# A nanobody at the aspartate loop of a UPF0235 protein

An aspartate, the last of three in a row, sits in a short loop between strands of the UPF0235 protein A2Z25_00220, from Planctomycetota. It marks an acidic corner of a site otherwise built largely from strands, where a script tried mutations in a nanobody, always on the running best. Every structure and outcome here was computed, and none was tested experimentally.

Target sequence: MTNLSIREDDDGVVFRAKIVPGSSGSTRICGLLDGMLKVKVSAPPERGKANQCLVKFLANELGVKKNAVSILSGKTSPVKQVQVLGMSARTLLRKLDLTEQDADE

Starting nanobody: QVQLVESGGGSAQPGGSLRLSCAVSGSILDFYSYGWFRQAPGKQRELVARIYTANGLINYADSVKGRFTISRDNGWNTVYLQSNSLKPEDSAVYYCNVRKASPGSLGIIDYWGQGTQVTVSS

A model of the two together, with the target as the first chain:
């Protein structure tokens, strides 16, 4: 099973997102690919709208302010480097439901 | 090629102030943060303050909160550190830093200035 590749530093976490084309439905996580988070983005075709939608979606999923989420590279590419400030890798994985399930409470 | 030049260092008395400046030249596009770090003899380099270009958020080390202020000009050609209420513990070489994402990976690229010495009397 492929895990999300994450770099944790003193500012938070960085990972890559792969934008998957979608013609219908809502923005959602579609799983993992090659250490990247696959995200179907439901946004108008205008430049920058997919990026705005991705940032808003991830902020909501992670329970952080929108300004804590930034695209660091790949703004015109389907593969984007995303930073989340003030978050640990463990918290990121838990909030994205990517940790293995444990019986531990 | 990116060049960073710090200025404004020097000696101060406890409780004094210094204003550090960093001139950033060369390719300044695509930097996602500007910052100040410092290193005292025998210690690791530590973050002092960082400002993110996309959203303007600022992060300060706990040891300088309320005393130091990071700022920049409108064009991101100069970043400043206003250092008030200086303590002997603030004595260090202060380094300007800019950071960009490494293309095609999770890596980052840091650029550093030469450093400017700040010495606060005991």

Residues are numbered sequentially along each chain, not by an antibody scheme.

At the start, the binder's CDR2 loop faced that aspartate, the target's Asp11, and binder Arg50 formed salt bridges with it and its neighbour Asp10. CDR1 met target Leu72, while CDR3 lay along the strands around target Arg7 and Gln81.

## CDR2 beside Asn67 and Leu85

Step 1 was L57R, replacing a binder leucine that rested against the target's Asn67. Set against the running best, the variant was predicted to bind less well. The arginine lay against target Leu85 instead, a greasy neighbour that probably offered its charge nothing.

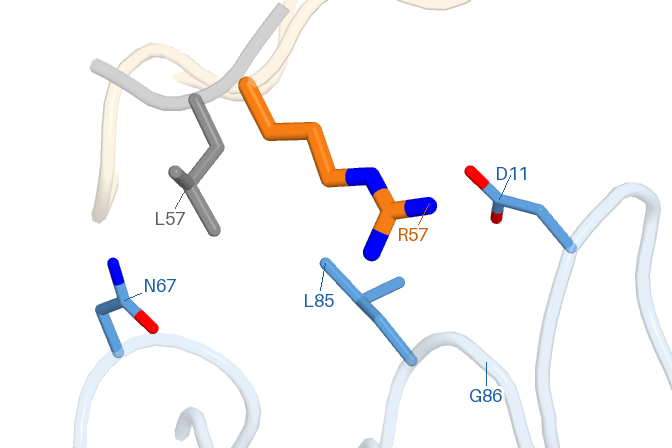
L57R near target Asp11, Asn67 and Leu85, with the old side chain gray, the new one orange and the target's residues blue. Each close-up shows one of several predicted models, with close polar atoms joined by dashes; the text goes by what most predictions agree on, which may be fewer bonds.

Step 2 combined A54N + L57V + S102V. Binder Ala54 grazed target Ser70, Leu57 met Asn67, and Ser102 brushed Gln81. Adding the three was expected to tighten binding, and this became the running best. Asn54 hydrogen-bonded to the target's Lys75 and Ile71 backbone, Val57 settled against Leu85, and Val102 stayed peripheral. The new hydrogen bonds are a plausible cause, though no mutation was tested alone.

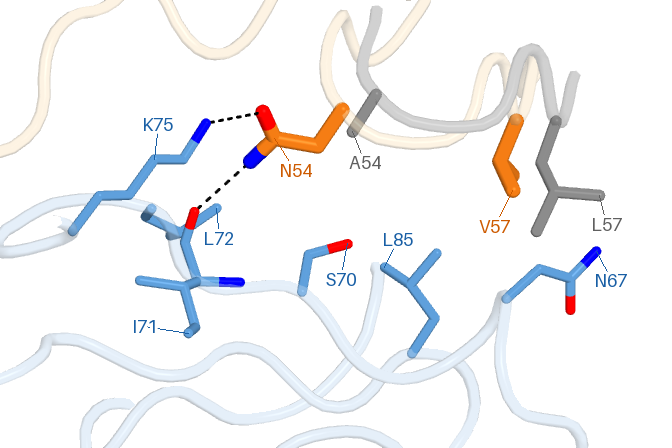
A54N and L57V with target Asn67, Ser70, Ile71, Lys75 and Leu85.

## Asp11 and the patch around Val14

Step 3 tried Y52I + L106Q + G107A. Binder Tyr52 hydrogen-bonded to target Asp11 and leaned on it and Leu85, while Gly107 skimmed Gln81. Leu106 nestled among target Ser5, Ile6, Val14, Phe15 and Arg16, its backbone bonded to Arg7. The predicted call was sharply reduced binding, and the variant found no reliable placement. Putting a polar amide on a largely hydrophobic patch while removing the tyrosine may have unsettled both loops.

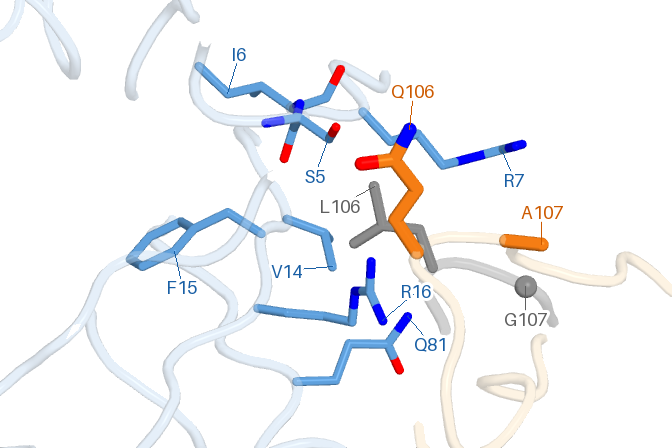
L106Q and G107A with target Ser5, Ile6, Arg7, Val14, Phe15, Arg16 and Gln81.

In step 4, Y32F + Y52F removed the hydroxyls from binder Tyr32, which lay against target Leu72, and Tyr52, the partner of Asp11. This was probably a neutral change in the models, and it was not kept. Both rings held their places, but the hydrogen bond from position 52 was gone. A loss there could have masked a gain elsewhere.

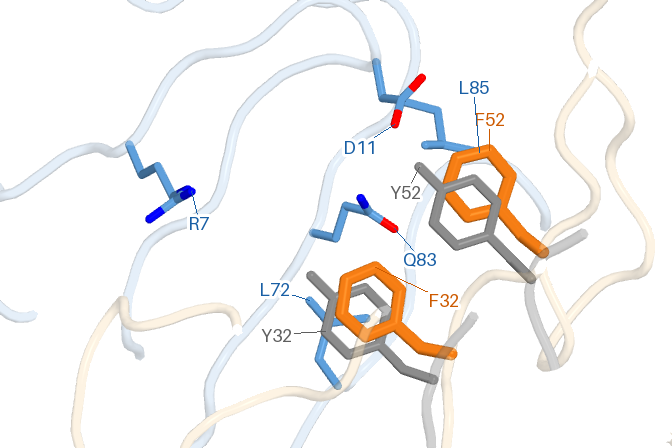
Y32F and Y52F with target Arg7, Asp11, Leu72 and Leu85.

Step 5, L106F, enlarged the binder leucine on the target's Val14 patch. Compared with the running best, its predicted binding was inferior. The ring reached the same residues plus Arg7, but binder Gly104 lost a backbone hydrogen bond to target Arg16. The extra bulk may have nudged the loop out of position.

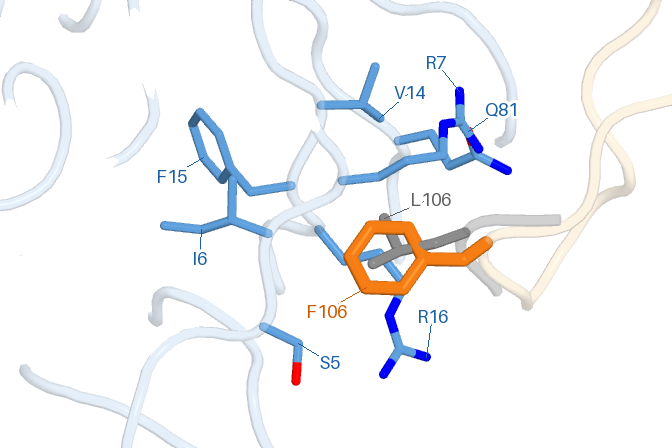
L106F among target Ser5, Ile6, Arg7, Val14, Phe15 and Arg16.

Step 6 took Y52I alone, replacing the binder ring that contacted target Asp11 and Leu85. The mutation was expected to weaken binding. Isoleucine only brushed Asp11, Ser70 and Gln83, so it apparently supplied neither the hydrogen bond nor the reach to Leu85.

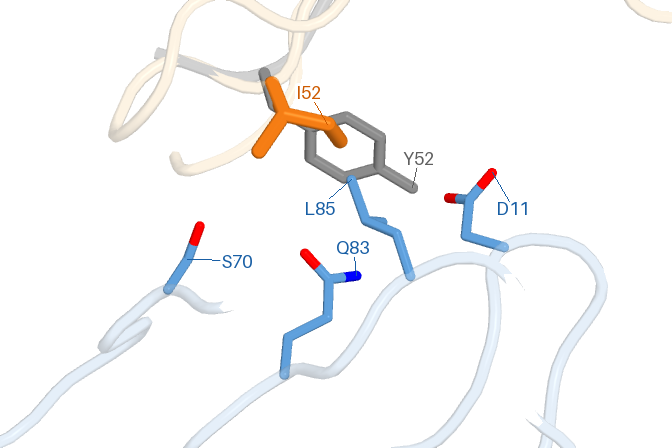
Y52I with target Asp11, Ser70, Gln83 and Leu85.

Step 7 returned to the binder leucine on the Val14 patch with L106I. The prediction was essentially unchanged binding, and leucine stayed. Isoleucine covered much the same surface, trading target Arg16 for Arg7, which suggests the patch accepts either shape at this size.

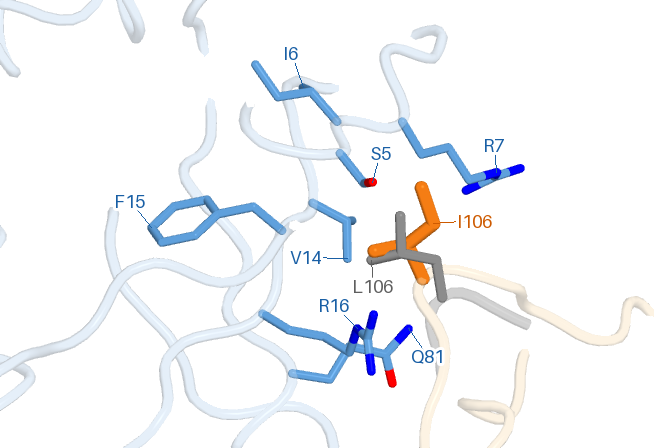
L106I with target Ser5, Ile6, Arg7, Val14, Phe15 and Arg16.

## Leu72, Lys75 and their surroundings

Step 8, Y32W + N54Q + V57I, enlarged three binder residues: Tyr32 against target Leu72, Asn54 bonded to Ile71 and Lys75, and Val57 against Leu85. The models made this a probably worse binder. Tryptophan spread to Asp11 and Gln83, glutamine kept only the Ile71 bond, and isoleucine shifted to Asn67. Binder Arg99 gained salt bridges to the aspartate loop, but these seemingly could not offset a poorer fit.

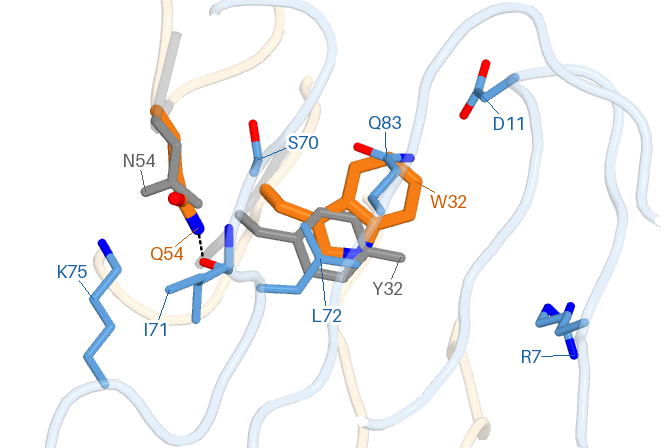
N54Q and Y32W with target Asp11, Ile71, Leu72, Lys75 and Gln83.

Step 9 was Y52L + N55F + N59R. Binder Tyr52 and Asn59 both hydrogen-bonded to target Asp11, and Asn55 to Ser70 and the Asn67 backbone. Beside the running best, predicted binding was about the same, so nothing was carried forward. Leu52 kept contact with Leu85, Phe55 lay against Lys66 and Asn67, and Arg59 formed a salt bridge with Asp11. That charge pair may have compensated for the lost hydrogen bonds.

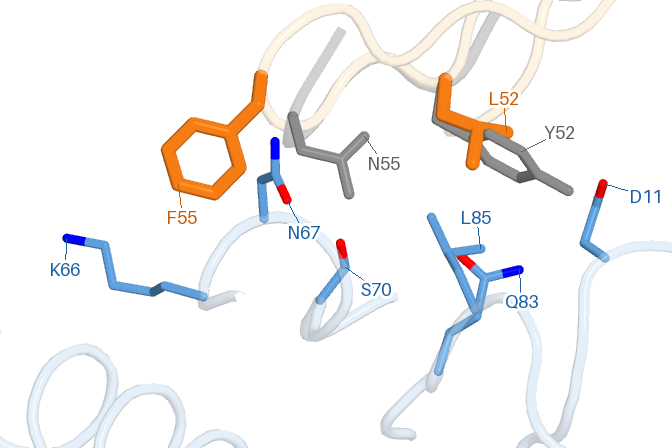
Y52L and N55F with target Asp11, Lys66, Asn67, Ser70 and Leu85.

## CDR3 and CDR1 along the strands

Step 10, G107Y, put a ring on a binder glycine that had only skimmed target Gln81. Adding it was expected to make little difference, and glycine stayed. Tyr107 bonded to Gln81 through its backbone, while nearby backbone bonds to target Arg7 and Arg16 disappeared. The ring itself seemed to find no partner.

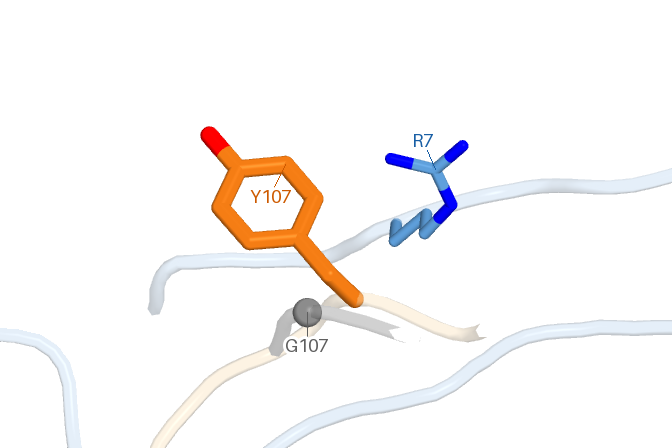
G107Y beside target Arg7.

Step 11 brought N55F + A101V + L106D. Binder Asn55 had bonded to target Asn67 and Ser70, Ala101 touched Leu72, and Leu106 occupied the Val14 patch. The call was a large drop in predicted binding, with no dependable arrangement of the complex. Burying an aspartate against hydrophobic residues is costly, which makes L106D the likeliest suspect, although the other two may have contributed.

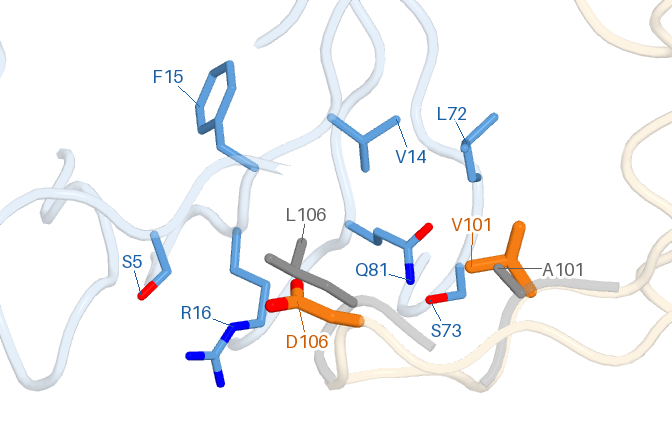
L106D and A101V, with the variant laid onto the earlier design's pose, near target Val14, Phe15, Arg16 and Leu72.

Step 12 isolated Y32F, at the binder tyrosine resting on target Leu72. The models pointed to a better binder, and it became the running best. Phenylalanine kept that contact, and binder Arg99 gained a salt bridge to target Asp9, though several hydrogen bonds elsewhere lapsed. The contacts do not clearly explain the gain, but a plain ring may suit a leucine neighbour better. In hindsight, Y52F probably cancelled this benefit in step 4.

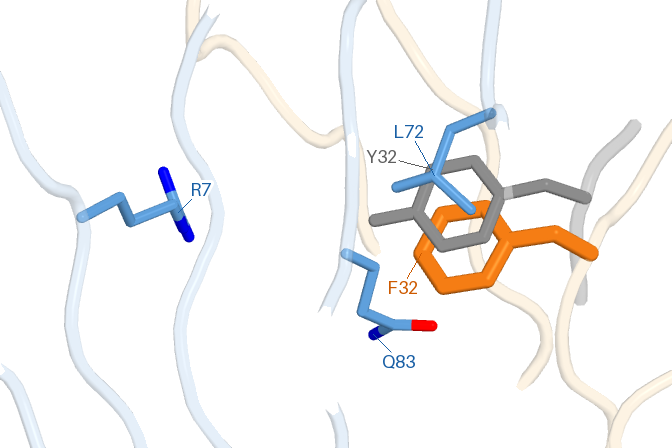
Y32F with target Arg7, Leu72 and Gln83.

Step 13 tried G104P + L106E + I108R. Binder Gly104 grazed target Arg16 and Ser73, Leu106 covered the Val14 patch, and Ile108 lay along Arg7. Measured against the running best in the models, binding was inferior. Pro104 made a backbone bond to Arg16, Glu106 paired with Arg16 and bonded to Ser5, and Arg108 paired with Asp9. However, Glu106 abandoned Ile6, Val14 and Phe15, and Arg108 sat near the like charge of Arg7. The new salt bridges apparently did not repay those costs.

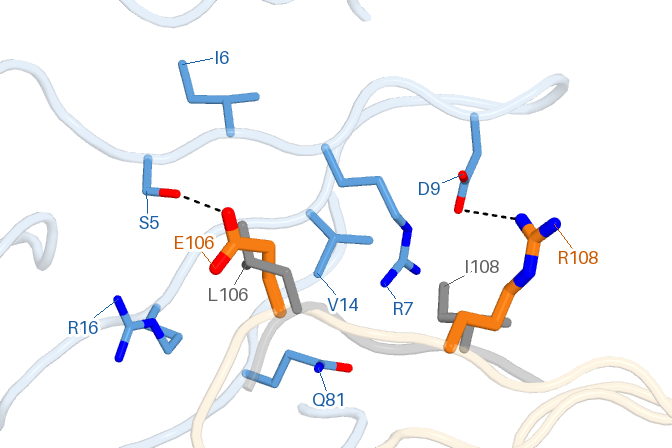
L106E and I108R with target Ser5, Arg7, Asp9, Val14 and Arg16.

Step 14 was F32I + N54Y + S105P. Binder Phe32 rested on target Leu72, Asn54 now only brushed Ser70, Ile71 and Leu72, and Ser105 skimmed Arg16 and Gln81. Together the mutations were expected to weaken binding greatly, and no trustworthy docked position emerged. Losing the ring, crowding position 54 or stiffening CDR3 could each have been responsible.

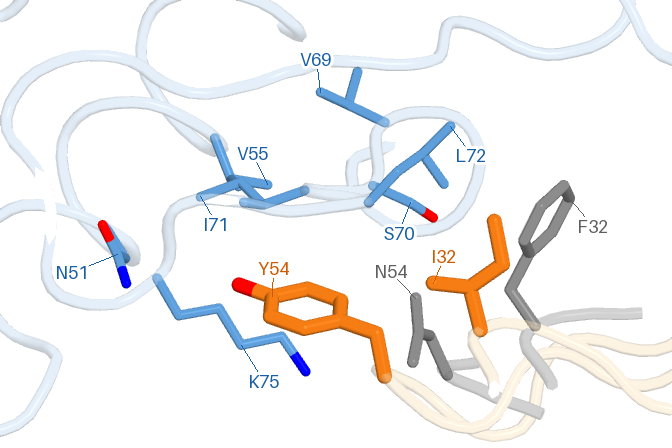
N54Y and F32I with target Ser70, Ile71, Leu72 and Lys75.

## Between the aspartate loop and Gln81

Step 15 paired Y52H + S105T, changing the binder tyrosine that contacted target Asp11 and Leu85 and the serine that skimmed Arg16 and Gln81. The predicted call was enhanced binding, and both mutations joined the running best. Histidine preserved the Asp11 hydrogen bond and the Leu85 contact with a smaller ring. Thr105 made a backbone bond to Gln81, and binder Gly104 regained its bond to Arg16. Either loop could account for the gain.

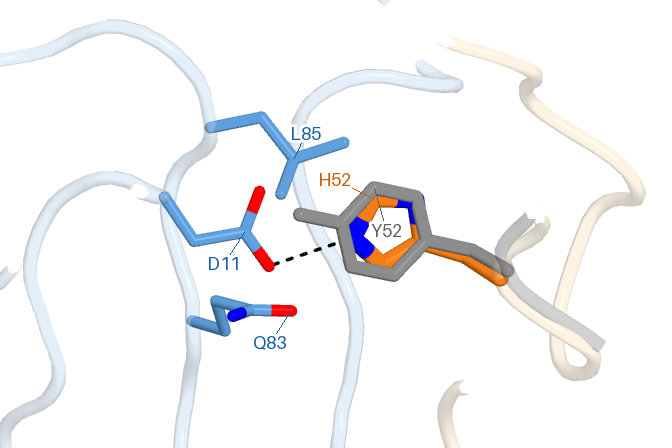
Y52H with target Asp11, Gln83 and Leu85.

Step 16 combined F31L + S33A + L106I. Binder Phe31 and Ser33 had no lasting contact with the target, while Leu106 sat on the Val14 patch. This was probably a better binder by prediction, and it took over as the running best. Ile106 touched the same residues as leucine, and Leu31 and Ala33 still made no stable contact, leaving the gain unexplained. Since L106I alone had been neutral in an earlier design, the CDR1 mutations may have helped by shaping their loop.

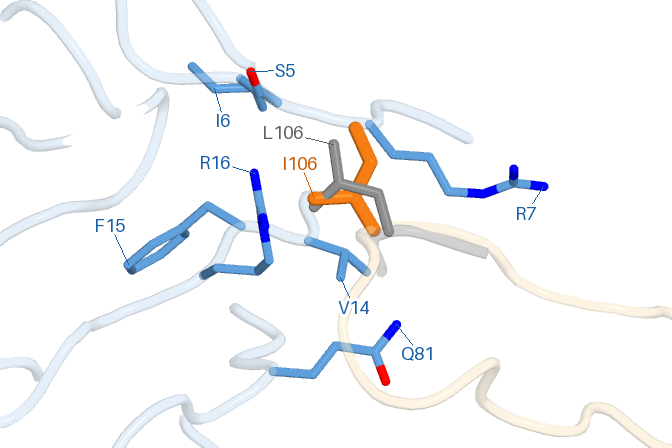
L106I among target Ser5, Ile6, Arg7, Val14 and Phe15.

Step 17 was N54S + V57I + R99P. Binder Asn54 hydrogen-bonded to target Lys75, Val57 touched Asn67 and Leu85, and Arg99, though close to Arg7, formed salt bridges with Asp9 and Asp11. Against the running best, predicted binding was far inferior. Ser54 switched to Ser70 and Ile57 kept valine's partners, but Pro99 made no lasting contact and binder His52 lost Asp11. Losing so much of the hold on the aspartate loop was the likely cause.

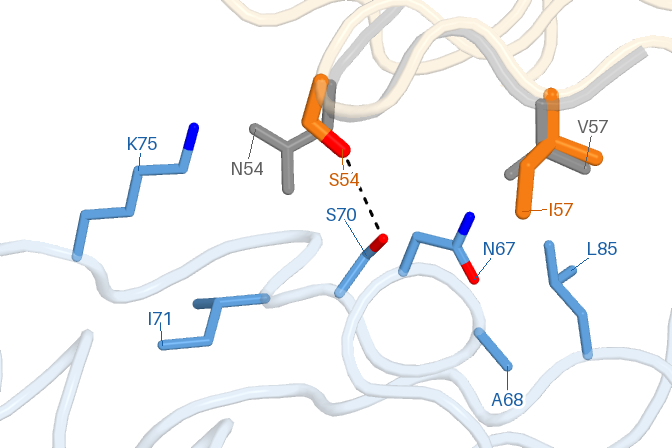
V57I and N54S with target Asn67, Ser70, Lys75 and Leu85.

Step 18 tried N54P + V57I + I106P, again altering the binder's partners for target Lys75 and Leu85, along with the isoleucine on the Val14 patch. These were expected to make binding much weaker. Pro54 rested on Ser70 without the Lys75 bond, Ile57 kept the same neighbours, and Pro106 no longer reached Ile6 or Phe15. Binder Gly104 and Thr105 also lost their backbone bonds to the target, suggesting that proline distorted CDR3.

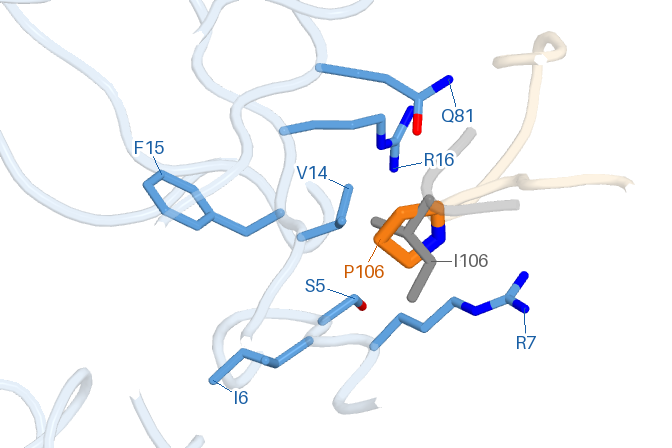
I106P with target Ser5, Ile6, Arg7, Val14 and Phe15.

## What this target wants

The best design came from step 16 and carried F31L + Y32F + S33A + Y52H + A54N + L57V + S102V + S105T + L106I. Its interface was modelled with confidence, and its predicted binding was far better than that of the starting nanobody.

Final nanobody: QVQLVESGGGSAQPGGSLRLSCAVSGSILDLFAYGWFRQAPGKQRELVARIHTNNGVINYADSVKGRFTISRDNGWNTVYLQSNSLKPEDSAVYYCNVRKAVPGTIGIIDYWGQGTQVTVSS

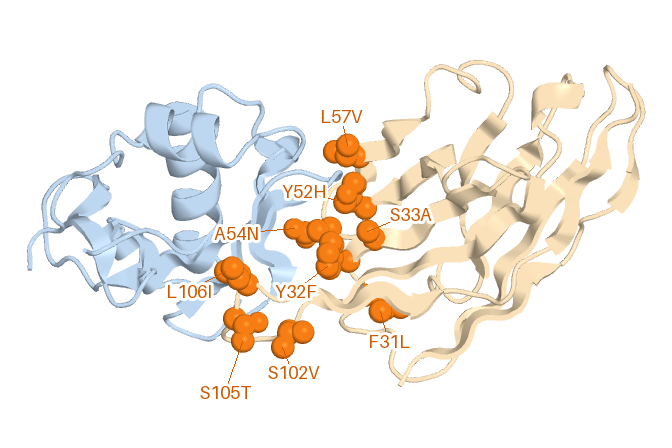
The whole final complex, with the target pale blue, the binder pale orange and side chains that differ from the start as orange spheres.

The predictions favored leucine or isoleucine at binder position 106, covering the target's Ile6, Val14 and Phe15, with neighbouring CDR3 backbone bonded to Arg16 and Gln81. They favored phenylalanine at binder 32 against target Leu72. At binder 52, the preferred residue was a polar ring, histidine or tyrosine, that could bond to target Asp11 while touching Leu85.

Around these, the best design kept binder Arg50 and Arg99 facing the aspartate loop, Asn54 and Asn55 bonded to target Lys75, Asn67 and Ser70, and a compact valine at 57 beside Leu85. Support for these is less direct, since they were changed only in combinations or, for Arg50, never.

The clearest substitutions to avoid in the binder were phenylalanine at 106, isoleucine at 52 and arginine at 57, each predicted to weaken binding on its own. Polar or acidic residues at 106 and new prolines in either CDR2 or CDR3 appeared only in combinations, but all of those fared worse. Above all, the predictions favored keeping the Val14 patch covered, even when giving it up brought new salt bridges.